# Redesigning a Helical Minibinder Against an Acidic Protein Surface

The target was a YbjN domain-containing protein from Planctomycetota, and the binder was a helical minibinder of 91 residues. Every structure and every binding outcome described here was computed from predicted models; none has been measured in the laboratory.

Target sequence: MPGIDAVTDILAAVRDRAAASARFASLALEGERLRCRAKGAEAEAWYVVDRDGGRWSVALLTPDRWLSESVEGDMLEGRDSAEELVDDELVEVGFANRCGKVRHFRDEDKTYVFRTDVPLDGIGDVPAAIATFLLAFEAAFGQLGDMGGGD

Starting binder sequence: SPWPPGLTPEEDEKLDAAFRARREALRELLEMPEEEWERMRREVLRRKIREHGLEELVTEEQFEFMAKSLANLLDVHRERRERKERREGGQ

Structure prediction before any mutation:
Amino acid sequence: MPGIDAVTDILAAVRDRAAASARFASLALEGERLRCRAKGAEAEAWYVVDRDGGRWSVALLTPDRWLSESVEGDMLEGRDSAEELVDDELVEVGFANRCGKVRHFRDEDKTYVFRTDVPLDGIGDVPAAIATFLLAFEAAFGQLGDMGGGD
Amino acid sequence: SPWPPGLTPEEDEKLDAAFRARREALRELLEMPEEEWERMRREVLRRKIREHGLEELVTEEQFEFMAKSLANLLDVHRERRERKERREGGQ
């Protein structure tokens, strides 16, 4: 069974694709987690690719309560859900699967989290799919609250 | 941020009220024509702050932080509407 080496290889491939996109301010591969610093937001925010419950996962993380609330509030006031905004981006690129439920919560480290599983059913090229989903997730969440806009 | 992180119950309650004030201000502004947003933004926000009992609890620095955030949220909504229109209109 491929273990840490296989996970690390996948994350490195995702990191390389994320870097090529130029959509992030910085990238760090730390253990079994890829962290991608969000552009556009003044407050600290990171897009993360990691394993969650044995599944590949993408999340937006921020310690900033104002940023988190602005995203949540915008989701509640908008007519489109976060999942629908991600799906719009996935349709644009011809991605085979659609976004599942995005969960919002505060973790034990007092970090605000917006997390969902990467929908990999029937997909053979896993690193490419994770990277595509990460970019769609970023494009969607970059339209929400204080993640978006700015000069 | 000029706002405390909300670690005490009092700070948490103040932050929750501020979030609601901003959300309500955004909702009201979004129902106006876009040309009214800049003119009305601060007036609407101050009214919502007063309605939530925060008038004497919010400093001018904290108010301007909220007003700047609100302006950004309005821009984000404008861009999202335009993006959606381009995609639907180009189909």

## The site

The binder sat on a strongly acidic surface of the target. Helical residues Glu69, Asp74, Glu77, Asp88 and Glu89 supplied much of the negative charge, with Asp146 near a glycine-rich stretch. Two target residues broke the pattern: Trp66, a broad aromatic surface, and Arg65, a positive charge beside it.

The binder met this surface with helices 1 and 3. From helix 1, Asp12 and Asp16 paired with the target's Arg65, Leu15 and Phe19 packed around Trp66, and Arg22, Arg23 and Arg27 faced the acids. From helix 3, Phe65 and Met66 also reached Trp66, while a series of basic residues lay along the acidic surface.

## The charged face of helix 1

The first candidate carried glutamine in place of Arg22. In the starting design, Arg22 packed on the target's Trp66 and formed salt bridges with Glu69 and Asp146. Introduced into this binder, the change was predicted to be a large setback for binding, so the starting design remained the current lead. Gln22 still packed on Trp66 but formed neither salt bridge, and the binder's Arg23 also lost its salt bridge with Glu69. The likely reason is charge: glutamine is polar but neutral, and cannot replace arginine's ionic pairing with acids.

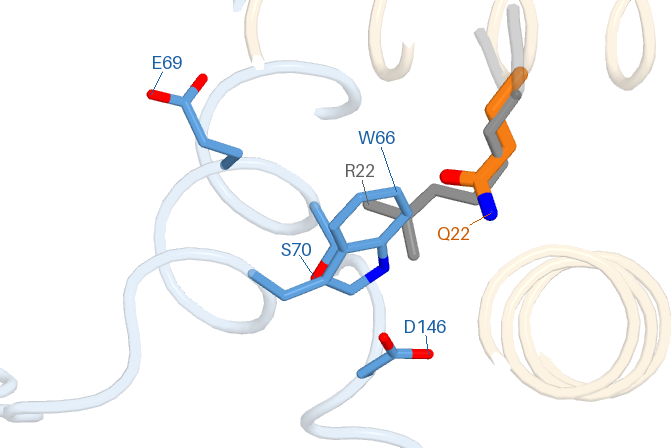
Close-up of glutamine in place of the binder's Arg22, with the old side chain in gray, the new one in orange, and the target's Trp66, Glu69, Ser70 and Asp146 in blue. These views use one predicted model apiece and draw its polar contacts as dashes; only those that persist from model to model count as bonds in the text.

The next candidate carried glutamic acid in place of Asp12, which formed a salt bridge with the target's Arg65. The resulting complex was likely much looser than with the current lead, which stayed as it was. The model did not place Glu12 with confidence. Since the negative charge was kept, the extra length of glutamic acid may have been what suited the spot poorly, though that is only an inference.

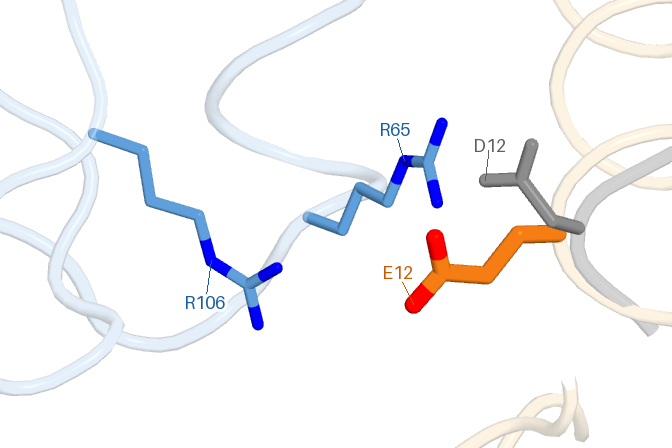
Close-up of glutamic acid in place of the binder's Asp12, with the target's Arg65 and Arg106.

## The end of helix 3 and the tryptophan patch

Histidine in place of Arg87 came next. Arg87 lay late in helix 3, where it formed salt bridges with the target's Glu89 and Glu92. In this variant, recognition of the target was predicted to be poorer, and the lead was kept. His87 made only marginal contact with Glu92. Histidine is shorter than arginine and often uncharged near neutral pH, which probably weakened its attraction to the two acids.

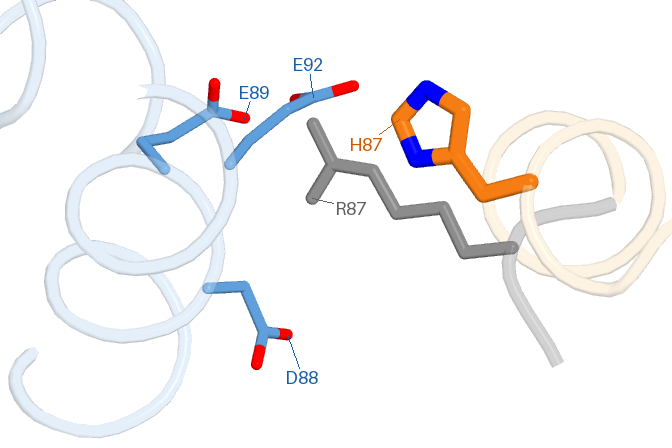
Close-up of histidine in place of the binder's Arg87, with the target's Asp88, Glu89 and Glu92.

Another candidate carried methionine in place of Leu15, a helix 1 residue that packed on the target's Arg65 and Trp66. The change was predicted to be a setback for binding, and the lead was unchanged. Met15 kept its packing on Arg65 but lost Trp66, while Arg23 lost its salt bridge with Glu69. The longer, more flexible side chain perhaps filled the space beside the tryptophan less well.

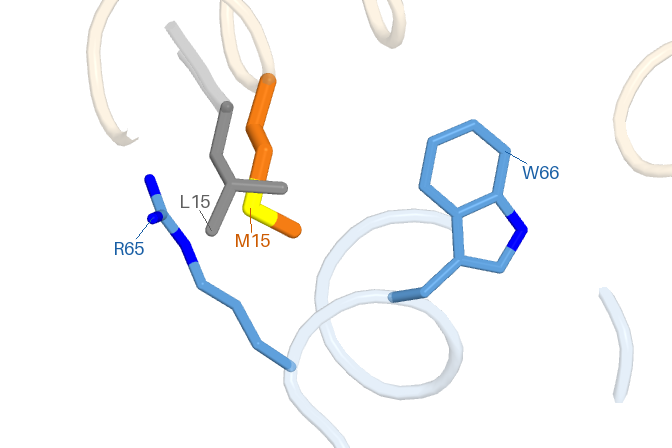
Close-up of methionine in place of the binder's Leu15, with the target's Arg65 and Trp66.

Two changes were then made together: isoleucine in place of Leu15 and tyrosine in place of Arg87. The old residues were the ones just described, one beside Trp66 and the other paired with Glu89 and Glu92. The complex was likely much looser than with the current lead, which was retained. Neither new side chain was placed confidently. Tyrosine lacks arginine's positive charge, but the pair does not show how much each change contributed.

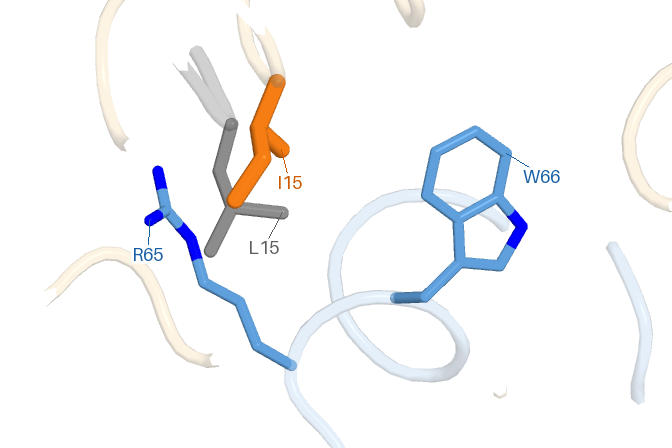
Close-up of isoleucine in place of the binder's Leu15, with the target's Arg65 and Trp66.

## Helix 3 beside the glycine-rich stretch

Arginine in place of Glu79 altered a helix 3 residue that had no steady contact with the target. Recognition of the target was predicted to be better, and this candidate became the current lead, carrying Arg79 forward. The new side chain hydrogen-bonded to the backbone of the target's Gly148 and Gly150. Replacing a negative charge with a positive one near an acidic surface probably also helped.

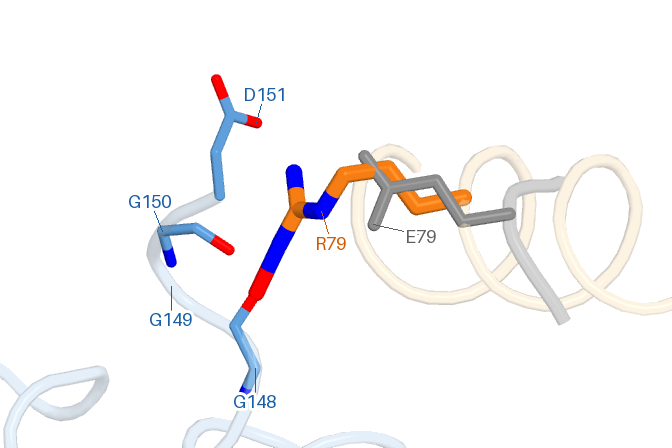
Close-up of arginine in place of the binder's Glu79, with the target's Gly148, Gly149, Gly150 and Asp151.

## Position 19 and residues away from the contact surface

With Arg79 in place, isoleucine was tried in place of Phe19, which packed on the target's Arg65, Trp66 and Glu69 from helix 1. The change was predicted to be a large setback for binding, and the lead stood. Yet Ile19 packed on the same three residues. Elsewhere Leu15 lost its packing on Arg65, and Arg79 its hydrogen bond to the backbone of Gly148, while several other contacts appeared. This mixed picture does not clearly explain the size of the drop.

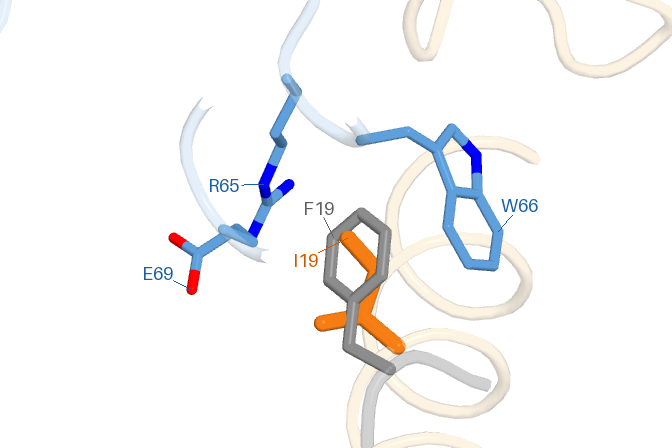
Close-up of isoleucine in place of the binder's Phe19, with the target's Arg65, Trp66 and Glu69.

Asparagine in place of Asp75 was tested next, also on the Arg79 lead. Asp75 lay in helix 3 but made no steady contact with the target. The complex was likely no different from the current lead, which was kept. Asn75 made no steady contact either, and although Arg79 lost its hydrogen bond to the backbone of Gly150, the prediction hardly moved.

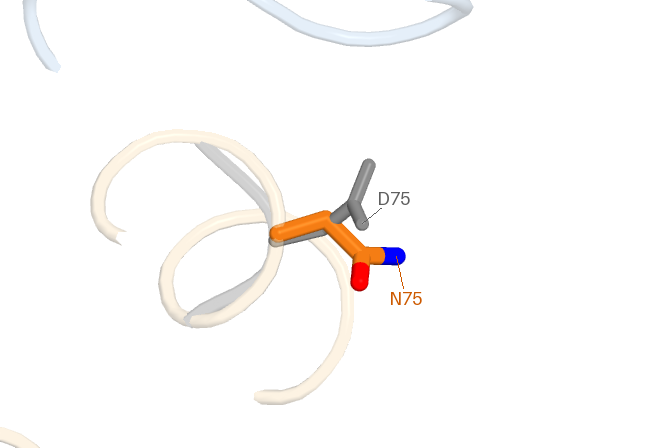
Close-up of asparagine in place of the binder's Asp75, where no target residue is close enough to be drawn.

Valine in place of Glu34 was a change in helix 2, at a residue with no steady target contact. Recognition was predicted to be poorer, and the lead did not change. Val34 touched nothing on the target. Arg79 again lost its hydrogen bond to the backbone of Gly150, but the same loss had accompanied a neutral result at position 75, so the contacts leave this outcome unexplained.

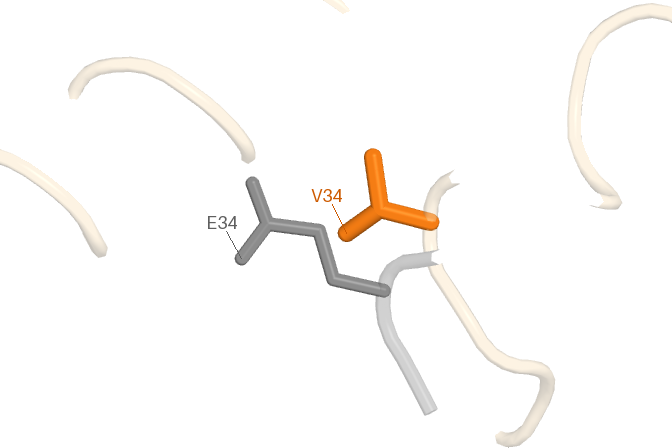
Close-up of valine in place of the binder's Glu34, where no target residue is close enough to be drawn.

The following candidate combined isoleucine in place of Phe19 with asparagine in place of Asp75. Phe19 packed on Arg65, Trp66 and Glu69 of the target; Asp75 made no steady contact. Together, the changes were predicted to be an improvement for binding, and both joined Arg79 in the current lead. Ile19 kept all three partners. Arg23 gained a hydrogen bond to the backbone of Glu69, and Arg79 a salt bridge with Asp151, while two contacts made by Arg80 and Arg87 were lost. Neither change had helped alone, so the benefit appears to belong to the combination, for reasons the contacts do not settle.

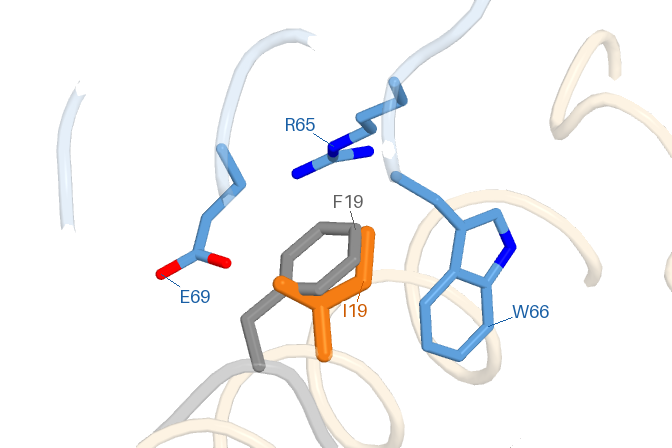
Close-up of isoleucine in place of the binder's Phe19, with the target's Arg65, Trp66 and Glu69.

## Paired changes across helices 1 and 3

Glutamic acid in place of Asp12 returned, now with phenylalanine in place of Leu73. Asp12 paired with the target's Arg65, and Leu73, in helix 3, packed on Ser70, Gly145 and Asp146. The complex was likely much looser than with the current lead, which remained. Glu12 kept the salt bridge, but Phe73 packed on Asp74 instead, and the whole binder shifted on the target. The bulk of phenylalanine may have forced that shift, though the pairing leaves the blame undivided.

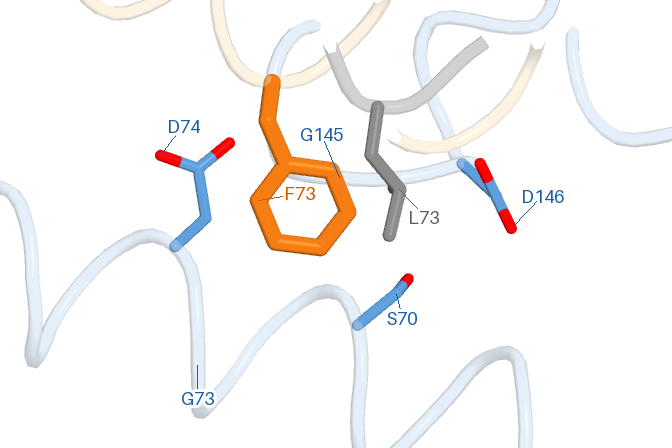
Close-up of phenylalanine in place of the binder's Leu73, with the target's Ser70, Gly73, Asp74, Gly145 and Asp146.

Methionine in place of Leu15 was also revisited, alongside methionine in place of Lys68. Leu15 packed on Arg65 and Trp66, and Lys68, in helix 3, formed a salt bridge with the target's Glu42. Recognition was predicted to be much poorer, and the lead was retained. Met15 kept both partners this time, but Met68 had no steady contact, and Arg80 lost its salt bridge with Asp74. An uncharged side chain cannot replace lysine's pairing with an acid, which may account for part of the loss.

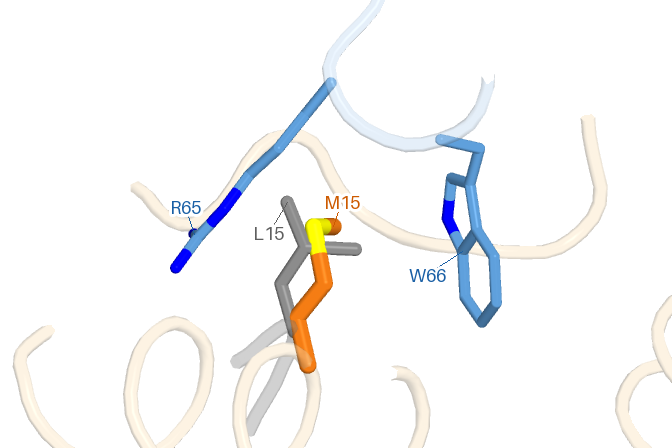
Close-up of methionine in place of the binder's Leu15, with the target's Arg65 and Trp66.

Next came phenylalanine in place of Arg22 with aspartic acid in place of Asn72. Arg22 packed on Trp66, hydrogen-bonded to its backbone, and formed salt bridges with Glu69 and Asp146; Asn72 hydrogen-bonded to Asp146. The pair was predicted to be a large setback for binding, leaving the lead unchanged. Neither new side chain was placed confidently. One change removed a positive charge and the other added a negative one, both unfavorable beside the target's acids.

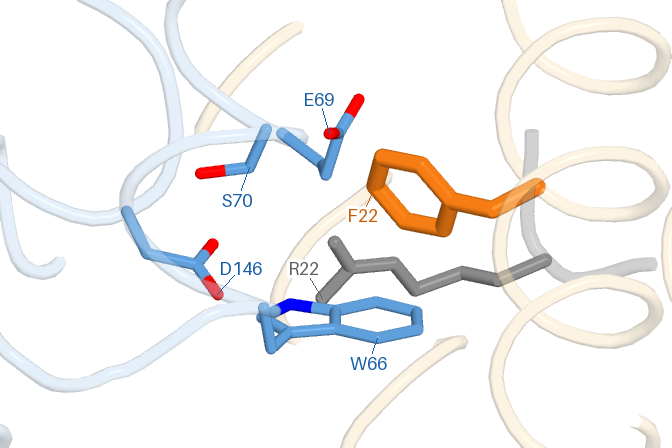
Close-up of phenylalanine in place of the binder's Arg22, with the target's Trp66, Glu69, Ser70 and Asp146.

## The middle of helix 3

Methionine in place of Leu73 was tried alone. Leu73 packed on the target's Ser70, Gly145 and Asp146. The complex was likely tighter than with the current lead, and Met73 was carried forward with Arg79, Ile19 and Asn75. Met73 packed on Ser70, Gly73 and Asp74, while Leu26 and Leu30 of helix 1 now packed on Glu77. Methionine's long, flexible side chain probably adapted to this surface, and the new packing appears to have outweighed a few lost contacts elsewhere.

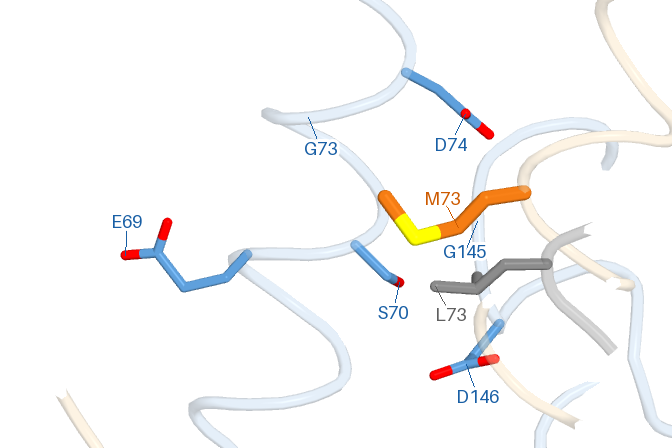
Close-up of methionine in place of the binder's Leu73, with the target's Glu69, Ser70, Gly73, Asp74, Gly145 and Asp146.

Lysine in place of Phe65 altered a helix 3 residue that packed on the target's Trp66. Recognition was predicted to be intact, neither better nor worse, so the lead was kept. Lys65 had no steady contact, and Asp12 lost its salt bridge with Arg65. However, Pro2 now packed on Trp66 and Lys68 paired with Asp151, gains that may have offset the losses.

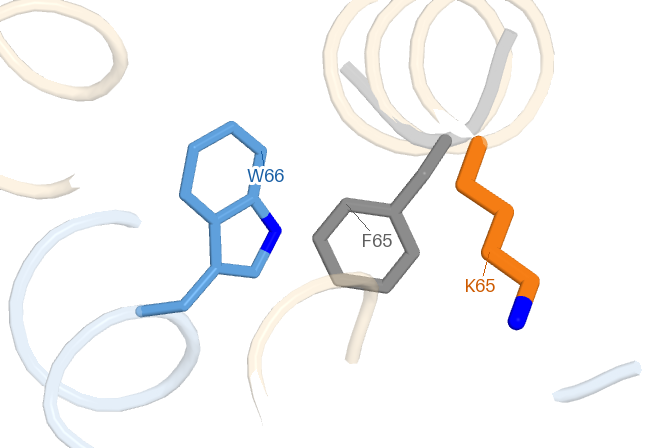
Close-up of lysine in place of the binder's Phe65, with the target's Trp66.

## Basic residues on both helices

Another candidate carried tyrosine in place of Arg22 and isoleucine in place of Arg80. Arg22 packed on Trp66 and Ser70, hydrogen-bonded to the backbone of Trp66, and paired with Asp146; Arg80, in helix 3, packed on Asp80 and Leu85 and paired with Asp80 and Asp88. The changes were predicted to be a large setback for binding, and the lead held. Tyr22 still packed on Trp66 and Ile80 on Leu85, but the salt bridges were gone. Two positive charges had been lost facing an acidic surface, a likely cause, though their shares cannot be separated.

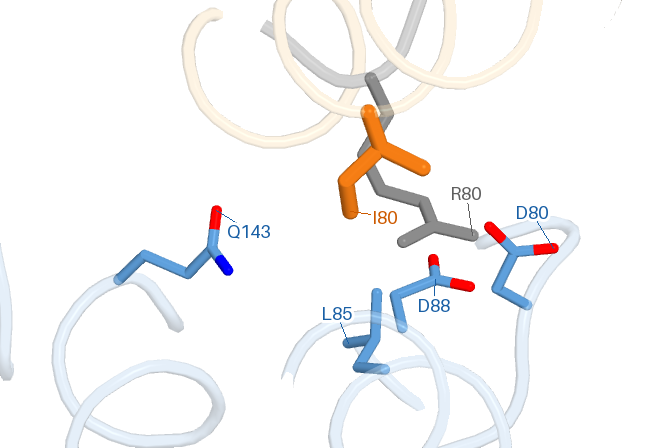
Close-up of isoleucine in place of the binder's Arg80, with the target's Asp80, Leu85, Asp88 and Gln143.

## The best design

The best design overall carried Ile19, Met73, Asn75 and Arg79, and was predicted to bind far better than the starting design.

Final binder sequence: SPWPPGLTPEEDEKLDAAIRARREALRELLEMPEEEWERMRREVLRRKIREHGLEELVTEEQFEFMAKSLANMLNVHRRRRERKERREGGQ

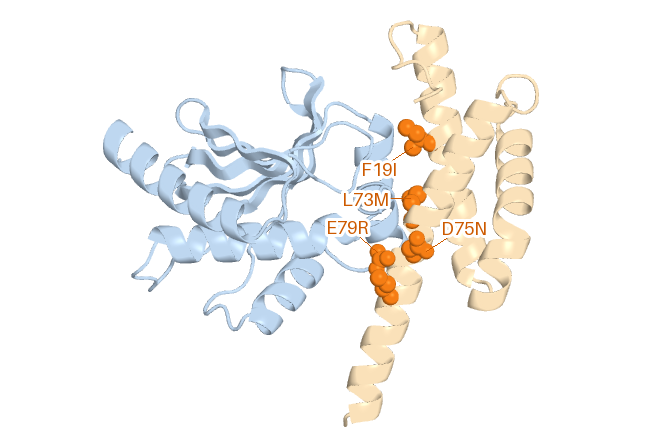
The whole final complex, with the target in pale blue, the binder in pale orange, and the side chains that differ from the starting design shown as orange spheres.

## What this target wants from a binder

The predictions favor positive charge against the target's acids. Arg22 stands out: it combines packing on Trp66 with pairing to Asp146, and glutamine alone was enough to undo much of the predicted binding. Phenylalanine and tyrosine fared no better there, though each was tested with a second change. Arginine at position 79 is favored over glutamic acid. At position 87 arginine was preferred to histidine in the starting design, but its contacts are no longer prominent in the final model.

Around Trp66 and Arg65, the predictions favor leucine at position 15 and aspartic acid, rather than the longer glutamic acid, at position 12. Position 65 tolerated the loss of its aromatic ring. Position 73 favors flexible methionine over leucine; phenylalanine did badly there, but only alongside a change at position 12.

Position 19 carries a subtler lesson. Isoleucine was unfavorable alone and favorable with Asn75, so a side chain is best judged in the background where it will be used. What the predictions advise avoiding is neutral or acidic replacements for basic residues that face the target's acids, and the assumption that residues without contacts, such as Glu34, can be changed freely.